# Side-chain replacements in a nanobody against N-acylglucosamine-6-phosphate 2-epimerase

The target was N-acylglucosamine-6-phosphate 2-epimerase from Bacillales.

Target sequence: METTLNKMLLCEKMSIIASLPENRIDLAQAAIDAGVDGLKFHINVSHRASGNEFKDVAYYLEMFGEVRRKFSGPIGLVIGDEIEKVLGTNTKQLKELGFNYYSLYAKDIGSKMLLQNDLERTVAVNDKFCIEKVRMIESFNIQAVELSIVKKEDYGSPLNFEDLITYKSYRDNTKLPLIVPSQKNLVPDDMVILQEIGINAVMLGAVTIGSTVESIFEKISRFTKK

Starting nanobody, numbered sequentially along the chain: QVQLVESGGGLVQAGGSLRLSCAASGFTIRDYFTHWYRQAPGKEREWVAAIVANSDRTHYADSVKGRFTISRDNAKNTVYLQMNSLKPEDTAVYYCNVPILVSGFLVADYWGQGTQVTVSS

The predicted pose of the binder on its target:
Amino acid sequence: METTLNKMLLCEKMSIIASLPENRIDLAQAAIDAGVDGLKFHINVSHRASGNEFKDVAYYLEMFGEVRRKFSGPIGLVIGDEIEKVLGTNTKQLKELGFNYYSLYAKDIGSKMLLQNDLERTVAVNDKFCIEKVRMIESFNIQAVELSIVKKEDYGSPLNFEDLITYKSYRDNTKLPLIVPSQKNLVPDDMVILQEIGINAVMLGAVTIGSTVESIFEKISRFTKK
Amino acid sequence: QVQLVESGGGLVQAGGSLRLSCAASGFTIRDYFTHWYRQAPGKEREWVAAIVANSDRTHYADSVKGRFTISRDNAKNTVYLQMNSLKPEDTAVYYCNVPILVSGFLVADYWGQGTQVTVSS
């Protein structure tokens, strides 16, 4: 029986989630070997920065099945990058494939999807999201907020005090678990201050862990082993 | 007392081979990740290889992949680093490292004393 997203985020220890830049078993295995608490994959997304195209779930069934068999933690899925790609999603099928939650920006979650409770949910908020509204998310069946609040021109730069103030502001405005994605180039020492301000998880993506088997293992191992 | 003792270093010509050993006492080495690191004079310590806890899965830095092999002998409580096709840039002090986690928290971080590897041209 795998751990749910909610159970993982309730742990006292800050969780480490790998957001993989490609849907490949060797990359997933590297993250698992490095000791991540959770995994996140993508379908129906075009990543302009990486040039990667993520196809529909049918292209990855064998790979996702193998990952589920190898990994006992929560597995998340970005199911599309615009609402038109997301609206027809069969969340029961995704649950049966072994996914625990889906992750989307608020603008991409159709209202009818909120009536479907097969999967847990995270909501991503961007730099233009009105922070006063984050408390309203608590009225819906949403398990965590992903703080995707770094402007694209600042990707890859070191975590700074302005970022910390913004993350702390979100902490003070909601009781929901908060996940910080590695839009900044996070380093293991950042975990100390992020935990102190009440962040529940970091989500490590290509900005921090790169895109190769070797870099994913080595970089994630730095975070999991302190 | 917990102890890690490296051995097997020495002077070798380029293209040669060495096998380093990391003998553990005071704990069961297979239960934990074991890493090899190296440090050349004036440079930062560099990760080289790892063998996964309770598994035969191994990982390598790009600079050594295909030339170095990490392995574990559970009966001897020892981890090895077989180094083949050695190059002058492999010259460094090599360290064995075993971090100890309990419930996801690092509670101890064991390092050996290091063993010198010198590769001459």
């Amino acid at each position: 029986m795998e751990t749910t997203l909610n159970k993982m985020l309730l742990c006292e220890k800050m969780s480490i989630i790998a957001s993989l830049p490609e849907n490949r078993i060797d990359l997933a295995q590297a993250a698992i070997d490095a000791g991540v608490d959770g995994l996140k994959f993508h379908i129906n997304v075009s990543h302009r920065a990486s040039g990667n195209e993520f196809k529909d779930v049918a292209y990855y069934l064998e790979m996702f099945g193998e990952v589920r068999r190898k990994f006992s933690g929560p597995i998340g899925l970005v199911i599309g990058d615009e609402i038109e790609k997301v609206l027809g999603t069969n969340t029961k099928q995704l649950k049966e494939l072994g996914f625990n939650y889906y992750s989307l920006y608020a603008k991409d979650i159709g209202s009818k999807m909120l009536l479907q409770n097969d999967l847990e949910r995270t909501v991503a908020v961007n730099d233009k999201f009105c922070i006063e509204k984050v408390r309203m998310i608590e009225s819906f069946n949403i398990q965590a907020v992903e703080l995707s609040i770094v402007k694209k021109e600042d990707y890859g730069s070191p975590l700074n005090f302005e970022d910390l103030i913004t993350y702390k502001s979100y902490r003070d405005n909601t009781k929901l678990p908060l996940i910080v994605p590695s839009q900044k180039n996070l380093v293991p020492d950042d975990m100390v201050i992020l935990q102190e301000i009440g962040i529940n998880a970091v989500m490590l993506g290509a900005v921090t862990i790169g895109s190769t088997v070797e870099s994913i293992f080595e970089k994630i191992s730095r975070f999991t082993k302190k | 007392q917990v102890q890690l003792v490296e051995s097997g270093g020495g002077l070798v010509q380029a293209g040669g081979s060495l096998r380093l050993s990391c003998a553990a006492s005071g704990f069961t080495i297979r239960d934990y990740f074991t890493h090899w690191y190296r440090q050349a004079p004036g440079k930062e310590r560099e990760w080289v290889a790892a063998i996964v806890a309770n598994s035969d899965r191994t990982h390598y830095a790009d600079s050594v992949k295909g030339r170095f092999t990490i392995s574990r002998d559970n009966a001897k409580n020892t981890v090895y680093l077989q180094m083949n096709s050695l190059k002058p840039e492999d010259t460094a002090v090599y360290y064995c490292n075993v971090p100890i986690l309990v419930s996801g928290f690092l509670v101890a971080d064991y390092w050996g004393q290091g063993t010198q590897v010198t590769v001459s041209s």

All structures and binding changes described here were computed, and none was measured.

## 1. Valine 52 to methionine, phenylalanine 105 to isoleucine

Changing valine 52 to methionine and phenylalanine 105 to isoleucine was predicted to be very unfavorable for binding. In the starting nanobody, Val52 in CDR2 lay against the target's Asp33, and Phe105 in CDR3 against its Lys13. The variant could not be placed reliably on the target. The longer methionine may have fitted poorly, or isoleucine may have covered the lysine less well than a ring. The starting design remained the current lead.

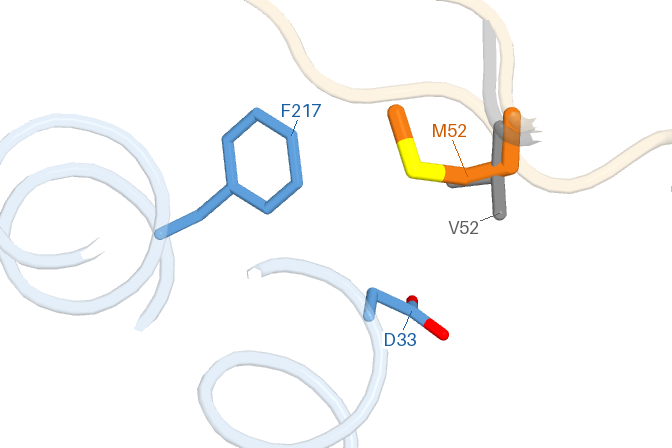
Valine 52 to methionine, overlaid on the earlier pose near target Asp33 and Phe217, with the old side chain gray, the new one orange and target residues blue. Here and below, any dashes link polar atoms that lie close in one sampled model; the text counts only contacts that most of the models share.

## 2. Serine 103 to histidine, phenylalanine 105 to glycine

My guess from the prediction is that serine 103 to histidine with phenylalanine 105 to glycine weakened binding. Both CDR3 positions faced target Lys13, although the serine only grazed it. Glycine removes the ring and loosens the backbone, which could have mattered, but without a dependable pose I could not separate that from the added histidine. Neither replacement was kept.

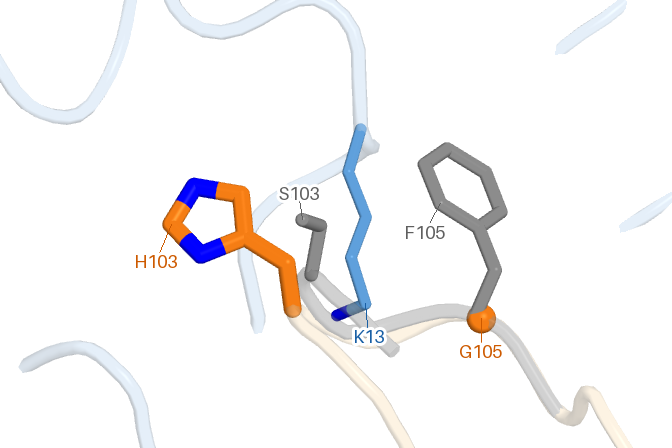
Serine 103 to histidine and phenylalanine 105 to glycine, overlaid on the earlier pose beside target Lys13.

## 3. Histidine 35 to isoleucine, leucine 106 to glutamine

For binding to the target, histidine 35 to isoleucine with leucine 106 to glutamine was computed to be highly detrimental. His35 in CDR1 had made no persistent contact, and Leu106 in CDR3 only brushed target Lys225. Such sparse contacts did not explain the loss, and the variant, whose placement was uncertain, was dropped.

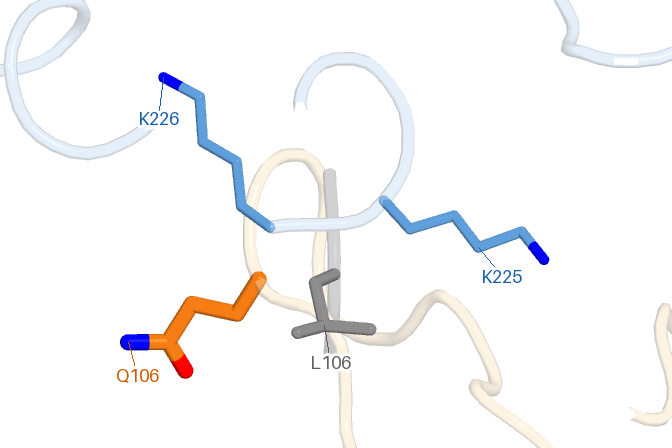
Leucine 106 to glutamine, superposed on the earlier pose near target Lys225 and Lys226.

## 4. Histidine 59 to tyrosine

Histidine 59 to tyrosine was predicted to be unfavorable for binding. His59 in CDR2 had rested against target Ala30, Asp33 and Phe217 and formed a hydrogen bond to the aspartate. Tyrosine can also donate a hydrogen bond, but it reaches farther, and perhaps its neighbors in this design could not accommodate that. No well-defined complex emerged, and the current lead stood.

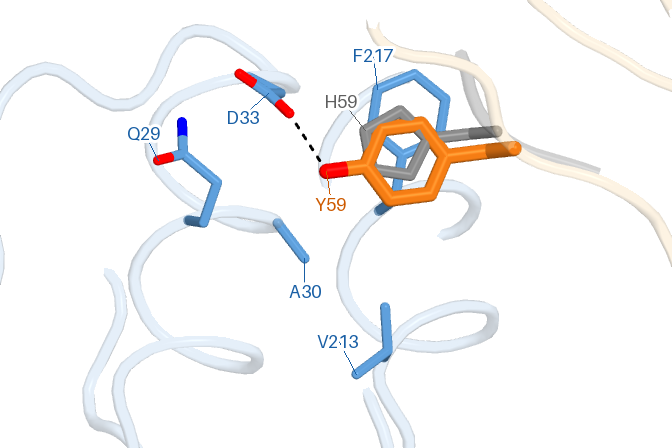
Histidine 59 to tyrosine among target Gln29, Ala30, Asp33, Val213 and Phe217.

## 5. Histidine 35 to tyrosine, leucine 101 to tyrosine

My reading of the model is that histidine 35 to tyrosine with leucine 101 to tyrosine weakened binding. The nanobody's His35 had no regular partner, while Leu101 in CDR3 made glancing contact with target Thr224. Both side chains grew, so crowding was possible, but the pose was too uncertain to show it. The pair was set aside.

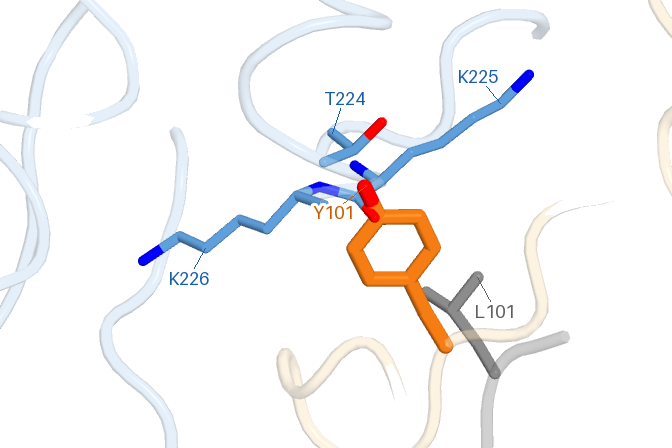
Leucine 101 to tyrosine, overlaid on the earlier pose near target Thr224, Lys225 and Lys226.

## 6. Alanine 53 to proline, phenylalanine 105 to leucine

For predicted binding, alanine 53 to proline with phenylalanine 105 to leucine was strongly detrimental. Ala53 in CDR2 had no lasting contact, but proline restricts the backbone and might have displaced the adjacent Val52. Leucine, meanwhile, replaced the flat ring that had lain on target Lys13. No trustworthy pose was available to distinguish these effects, and the starting design was retained.

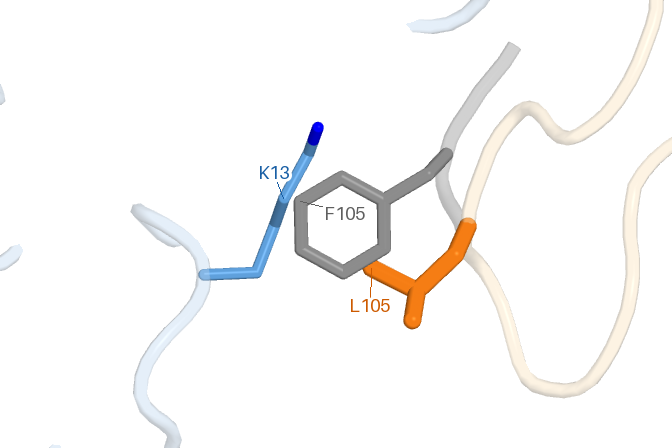
Phenylalanine 105 to leucine beside target Lys13.

## 7. Phenylalanine 33 to histidine, histidine 59 to tyrosine

Phenylalanine 33 to histidine together with histidine 59 to tyrosine was predicted to be favorable for binding. Phe33 in CDR1 had simply leaned on target Asp33 and Phe217. His33, with its polar ring, formed hydrogen bonds to the target backbone at Asp33 and Ala34, and touched Ala34, Phe217, Ser221 and Lys226. The nanobody's Tyr59 preserved the contacts of the histidine it replaced, including the hydrogen bond, and also reached target Val213.

The nanobody shifted, bringing its His35 and Tyr37 into hydrogen bonds with target Ser221 and Glu218, respectively. Framework Trp47 left target Phe217 and picked up Glu214. Since Tyr59 alone had fared worse, His33 made the difference in this pairing, possibly because its smaller ring let the interface resettle. This variant became the current lead.

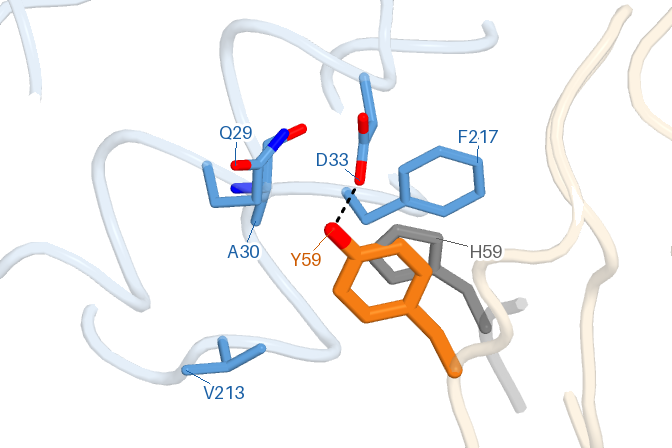
Histidine 59 to tyrosine with target Gln29, Ala30, Asp33, Val213 and Phe217.

## 8. Tyrosine 59 to glutamine, phenylalanine 105 to lysine

My guess from the computation is that tyrosine 59 to glutamine with phenylalanine 105 to lysine greatly weakened binding. Glutamine lacks the aromatic face that Tyr59 had presented to target Ala30, Val213 and Phe217. The nanobody's Phe105 by now only skimmed target Gln195, so I suspected position 59, though the paired replacements could not establish that. The variant had no convincing placement and was discarded.

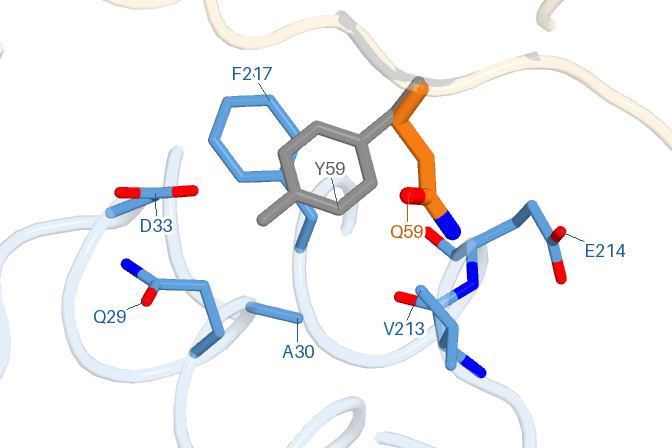
Tyrosine 59 to glutamine, superposed on the earlier pose near target Ala30, Asp33, Val213 and Phe217.

## 9. Tyrosine 32 to tryptophan

For binding to the target, tyrosine 32 to tryptophan was modelled as detrimental. Either ring at this CDR1 position lay against target Lys226, so the extra bulk found no new partner. Nearby, the nanobody lost the hydrogen bonds from His33 to the backbone of target Ala34 and from His35 to target Ser221. The indole may have nudged the loop without offering anything in return, and Tyr32 stayed.

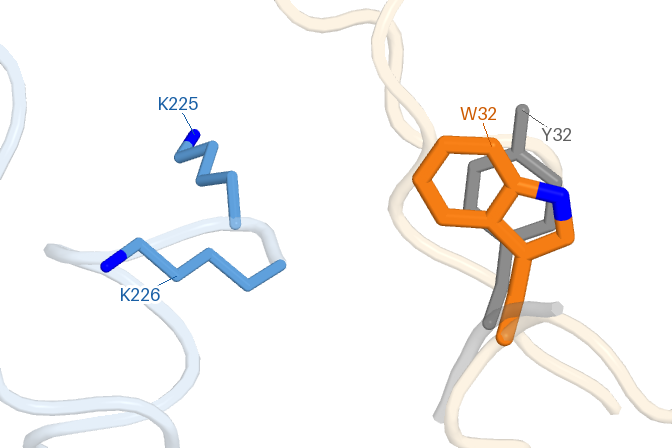
Tyrosine 32 to tryptophan beside target Lys225 and Lys226.

## 10. Proline 99 to alanine

Proline 99 to alanine was predicted to be roughly neutral for binding. Pro99 in CDR3 had grazed target Arg222 and Lys226, and alanine touched Lys225 and Lys226 just as lightly. Hydrogen bonds to target Ala34, Ser221 and Glu218 disappeared. In exchange, the nanobody's His35 bonded to the backbone of target Lys226, its Tyr59 met target Glu214, and its Phe105 returned to target Lys13. These changes seemed to cancel, and the current lead was unchanged.

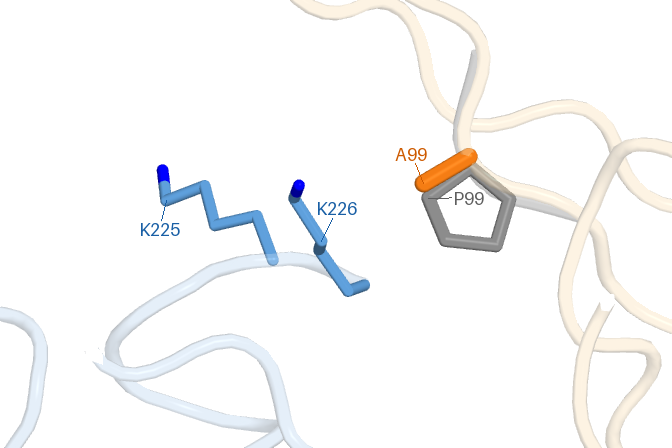
Proline 99 to alanine near target Lys225 and Lys226, with the earlier nanobody overlaid on the new pose.

## 11. Tyrosine 59 to proline, valine 107 to isoleucine

I took the prediction to mean that tyrosine 59 to proline with valine 107 to isoleucine weakened binding severely. Proline could supply neither the aromatic surface nor the hydrogen bond to target Asp33, and it tends to disrupt beta strands. Val107 in CDR3 had rested on target Lys225. Its replacement was chemically milder, but with the complex unresolved I could not rule out a contribution. Neither was carried forward.

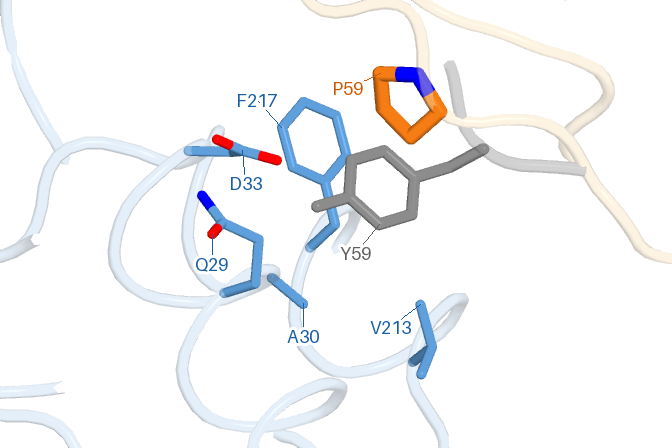
Tyrosine 59 to proline among target Gln29, Ala30, Asp33, Val213 and Phe217.

## 12. Tyrosine 59 to asparagine

For computed binding, tyrosine 59 to asparagine was highly detrimental. Here the loss of the nanobody's tyrosine was isolated, and it sufficed to leave the pose undefined. Asparagine can form hydrogen bonds, but it was probably too short and polar to cover target Ala30, Val213 and Phe217 while reaching Asp33. The current lead kept Tyr59.

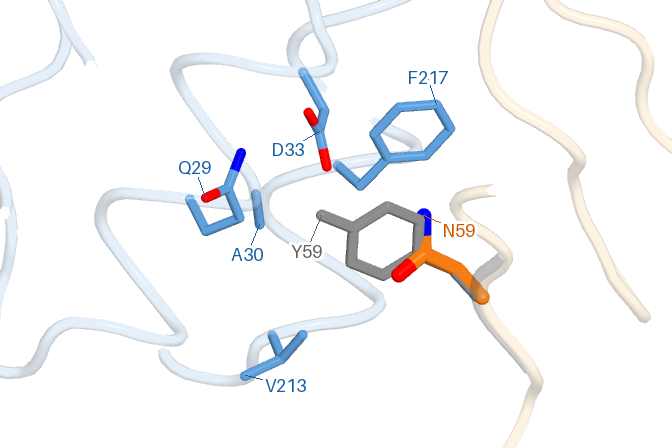
Tyrosine 59 to asparagine, overlaid on the earlier pose near target Ala30, Asp33, Val213 and Phe217.

## 13. Tyrosine 59 to aspartate, glycine 104 to asparagine

Tyrosine 59 to aspartate with glycine 104 to asparagine was predicted to be very unfavorable for binding. Aspartate removed the ring and, in the previous pose, would have put a negative charge beside target Asp33. Gly104 in CDR3 had no consistent contact, although its flexibility could have mattered. The model settled on no reliable arrangement, and both replacements were dropped.

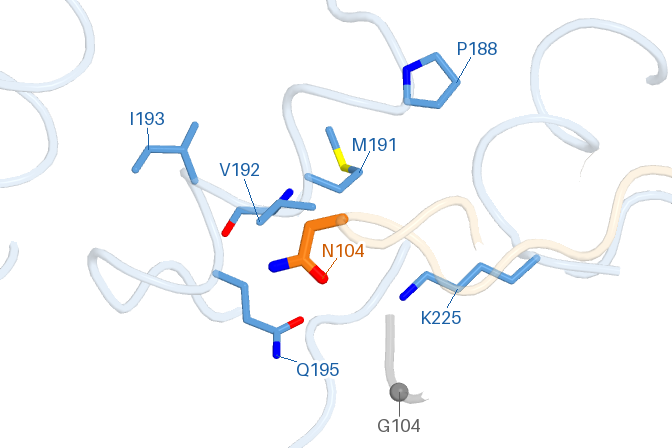
Glycine 104 to asparagine, superposed on the earlier pose near target Pro188, Met191, Val192, Ile193, Gln195 and Lys225.

## 14. Valine 52 to alanine

My guess, going by the model, is that valine 52 to alanine sharply weakened binding. In the current lead, Val52 sat against both Asp33 and Phe217 of the target. Trimming its branched side chain probably left a gap, although the variant gave no pose firm enough to confirm this. Valine was retained.

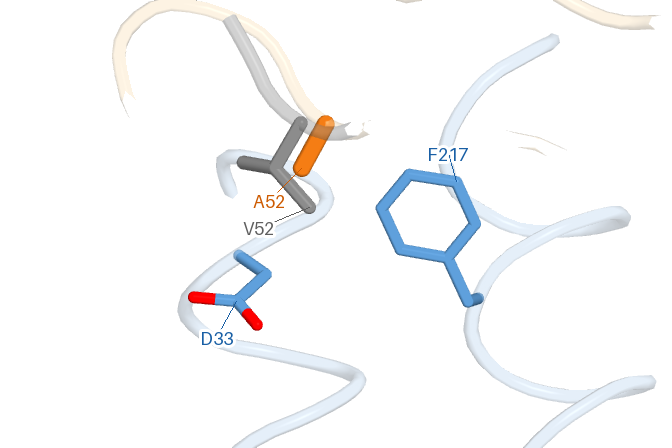
Valine 52 to alanine beside target Asp33 and Phe217.

## 15. Proline 99 to tyrosine

For binding to the target, proline 99 to tyrosine was predicted to be strongly beneficial. Where proline had hardly reached the surface, tyrosine lay against target Lys225 and Lys226. An aromatic ring suits lysine, offering a broad face to both its methylene chain and its charged tip.

The pose shifted, and the nanobody's Trp47 regained target Phe217, its Tyr59 met target Glu214, and its His35 bonded to the backbone of target Lys226. Hydrogen bonds to target Ala34, Ser221 and Glu218 were lost. Alanine had produced much the same exchange without benefit, so the ring's own packing was the likelier source of the gain. This variant became the current lead.

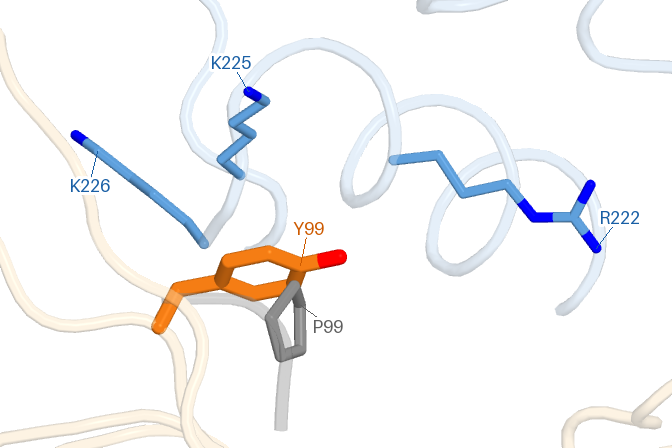
Proline 99 to tyrosine with target Arg222, Lys225 and Lys226.

## 16. Isoleucine 100 to lysine

Isoleucine 100 to lysine was computed to be favorable for binding. Neither side chain made sustained contact with the target, so the effect appeared indirect. Elsewhere in CDR3, Asn97 gained a hydrogen bond to target Lys225, Leu106 settled against the same lysine, and Leu101 against target Thr224. The nanobody's His33 gave up its bond to the backbone of target Asp33 and its contacts with target Phe217 and Lys226. Lysine's preference for solvent may have rearranged CDR3, and the replacement was kept.

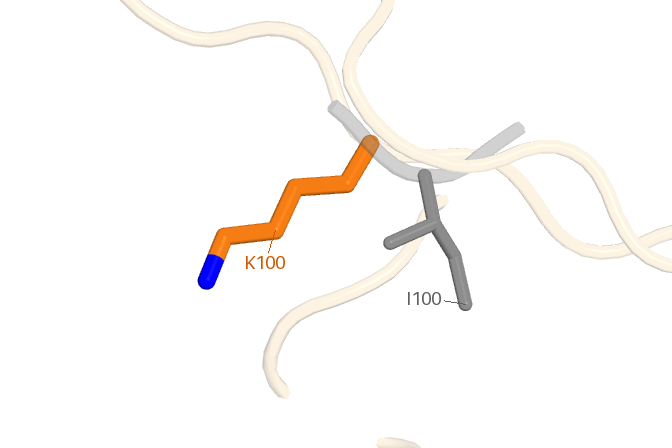
Isoleucine 100 to lysine, with the earlier nanobody overlaid on the new pose and no target residue near enough to draw.

## The final design and what the target wants

The best design carried phenylalanine 33 to histidine, histidine 59 to tyrosine, proline 99 to tyrosine and isoleucine 100 to lysine. It was predicted to bind far better than the start, with a confidently modelled interface.

Final sequence: QVQLVESGGGLVQAGGSLRLSCAASGFTIRDYHTHWYRQAPGKEREWVAAIVANSDRTYYADSVKGRFTISRDNAKNTVYLQMNSLKPEDTAVYYCNVYKLVSGFLVADYWGQGTQVTVSS

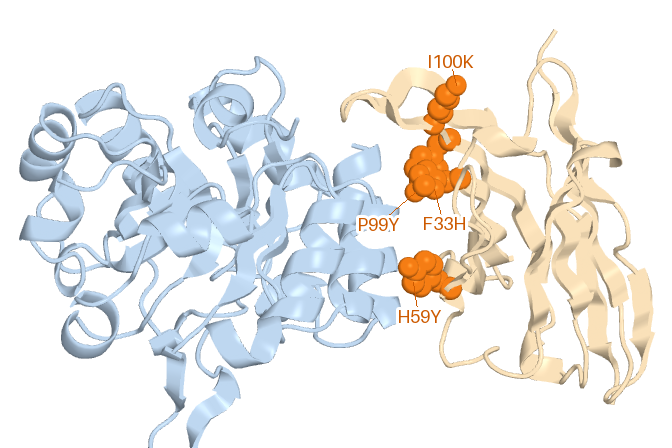
The final complex, with the target pale blue, the nanobody pale orange and side chains that differ from the start as orange spheres.

The predictions favored close packing around target Phe217, supplied by the nanobody's His35, Trp47, Ala50, Val52 and Tyr59. They also favored polar partners for the neighboring acids: target Asp33 took a salt bridge from Arg57 and a hydrogen bond from Tyr59, while target Glu214 paired with framework Lys65. Tyrosine at 59 was favored alongside histidine at 33 but not phenylalanine, even though His33 ended up outside the main contacts.

At the target's C-terminal end, the predictions favored surrounding Lys225 with CDR3, using an aromatic ring at 99, a hydrogen bond from Asn97, nonpolar contact from Leu106 and a salt bridge from Asp109. The loop's Leu101 and Phe105 covered target Thr224 and Lys13, and lysine was preferred to isoleucine at the noncontacting position 100.

The clearest things to avoid in the nanobody were shrinking Val52, enlarging Tyr32 to tryptophan and giving up the aromatic ring at 59. Every variant that replaced His35 or Phe105 was also predicted to bind worse, but each carried a second replacement, so the case for preserving those residues was less certain.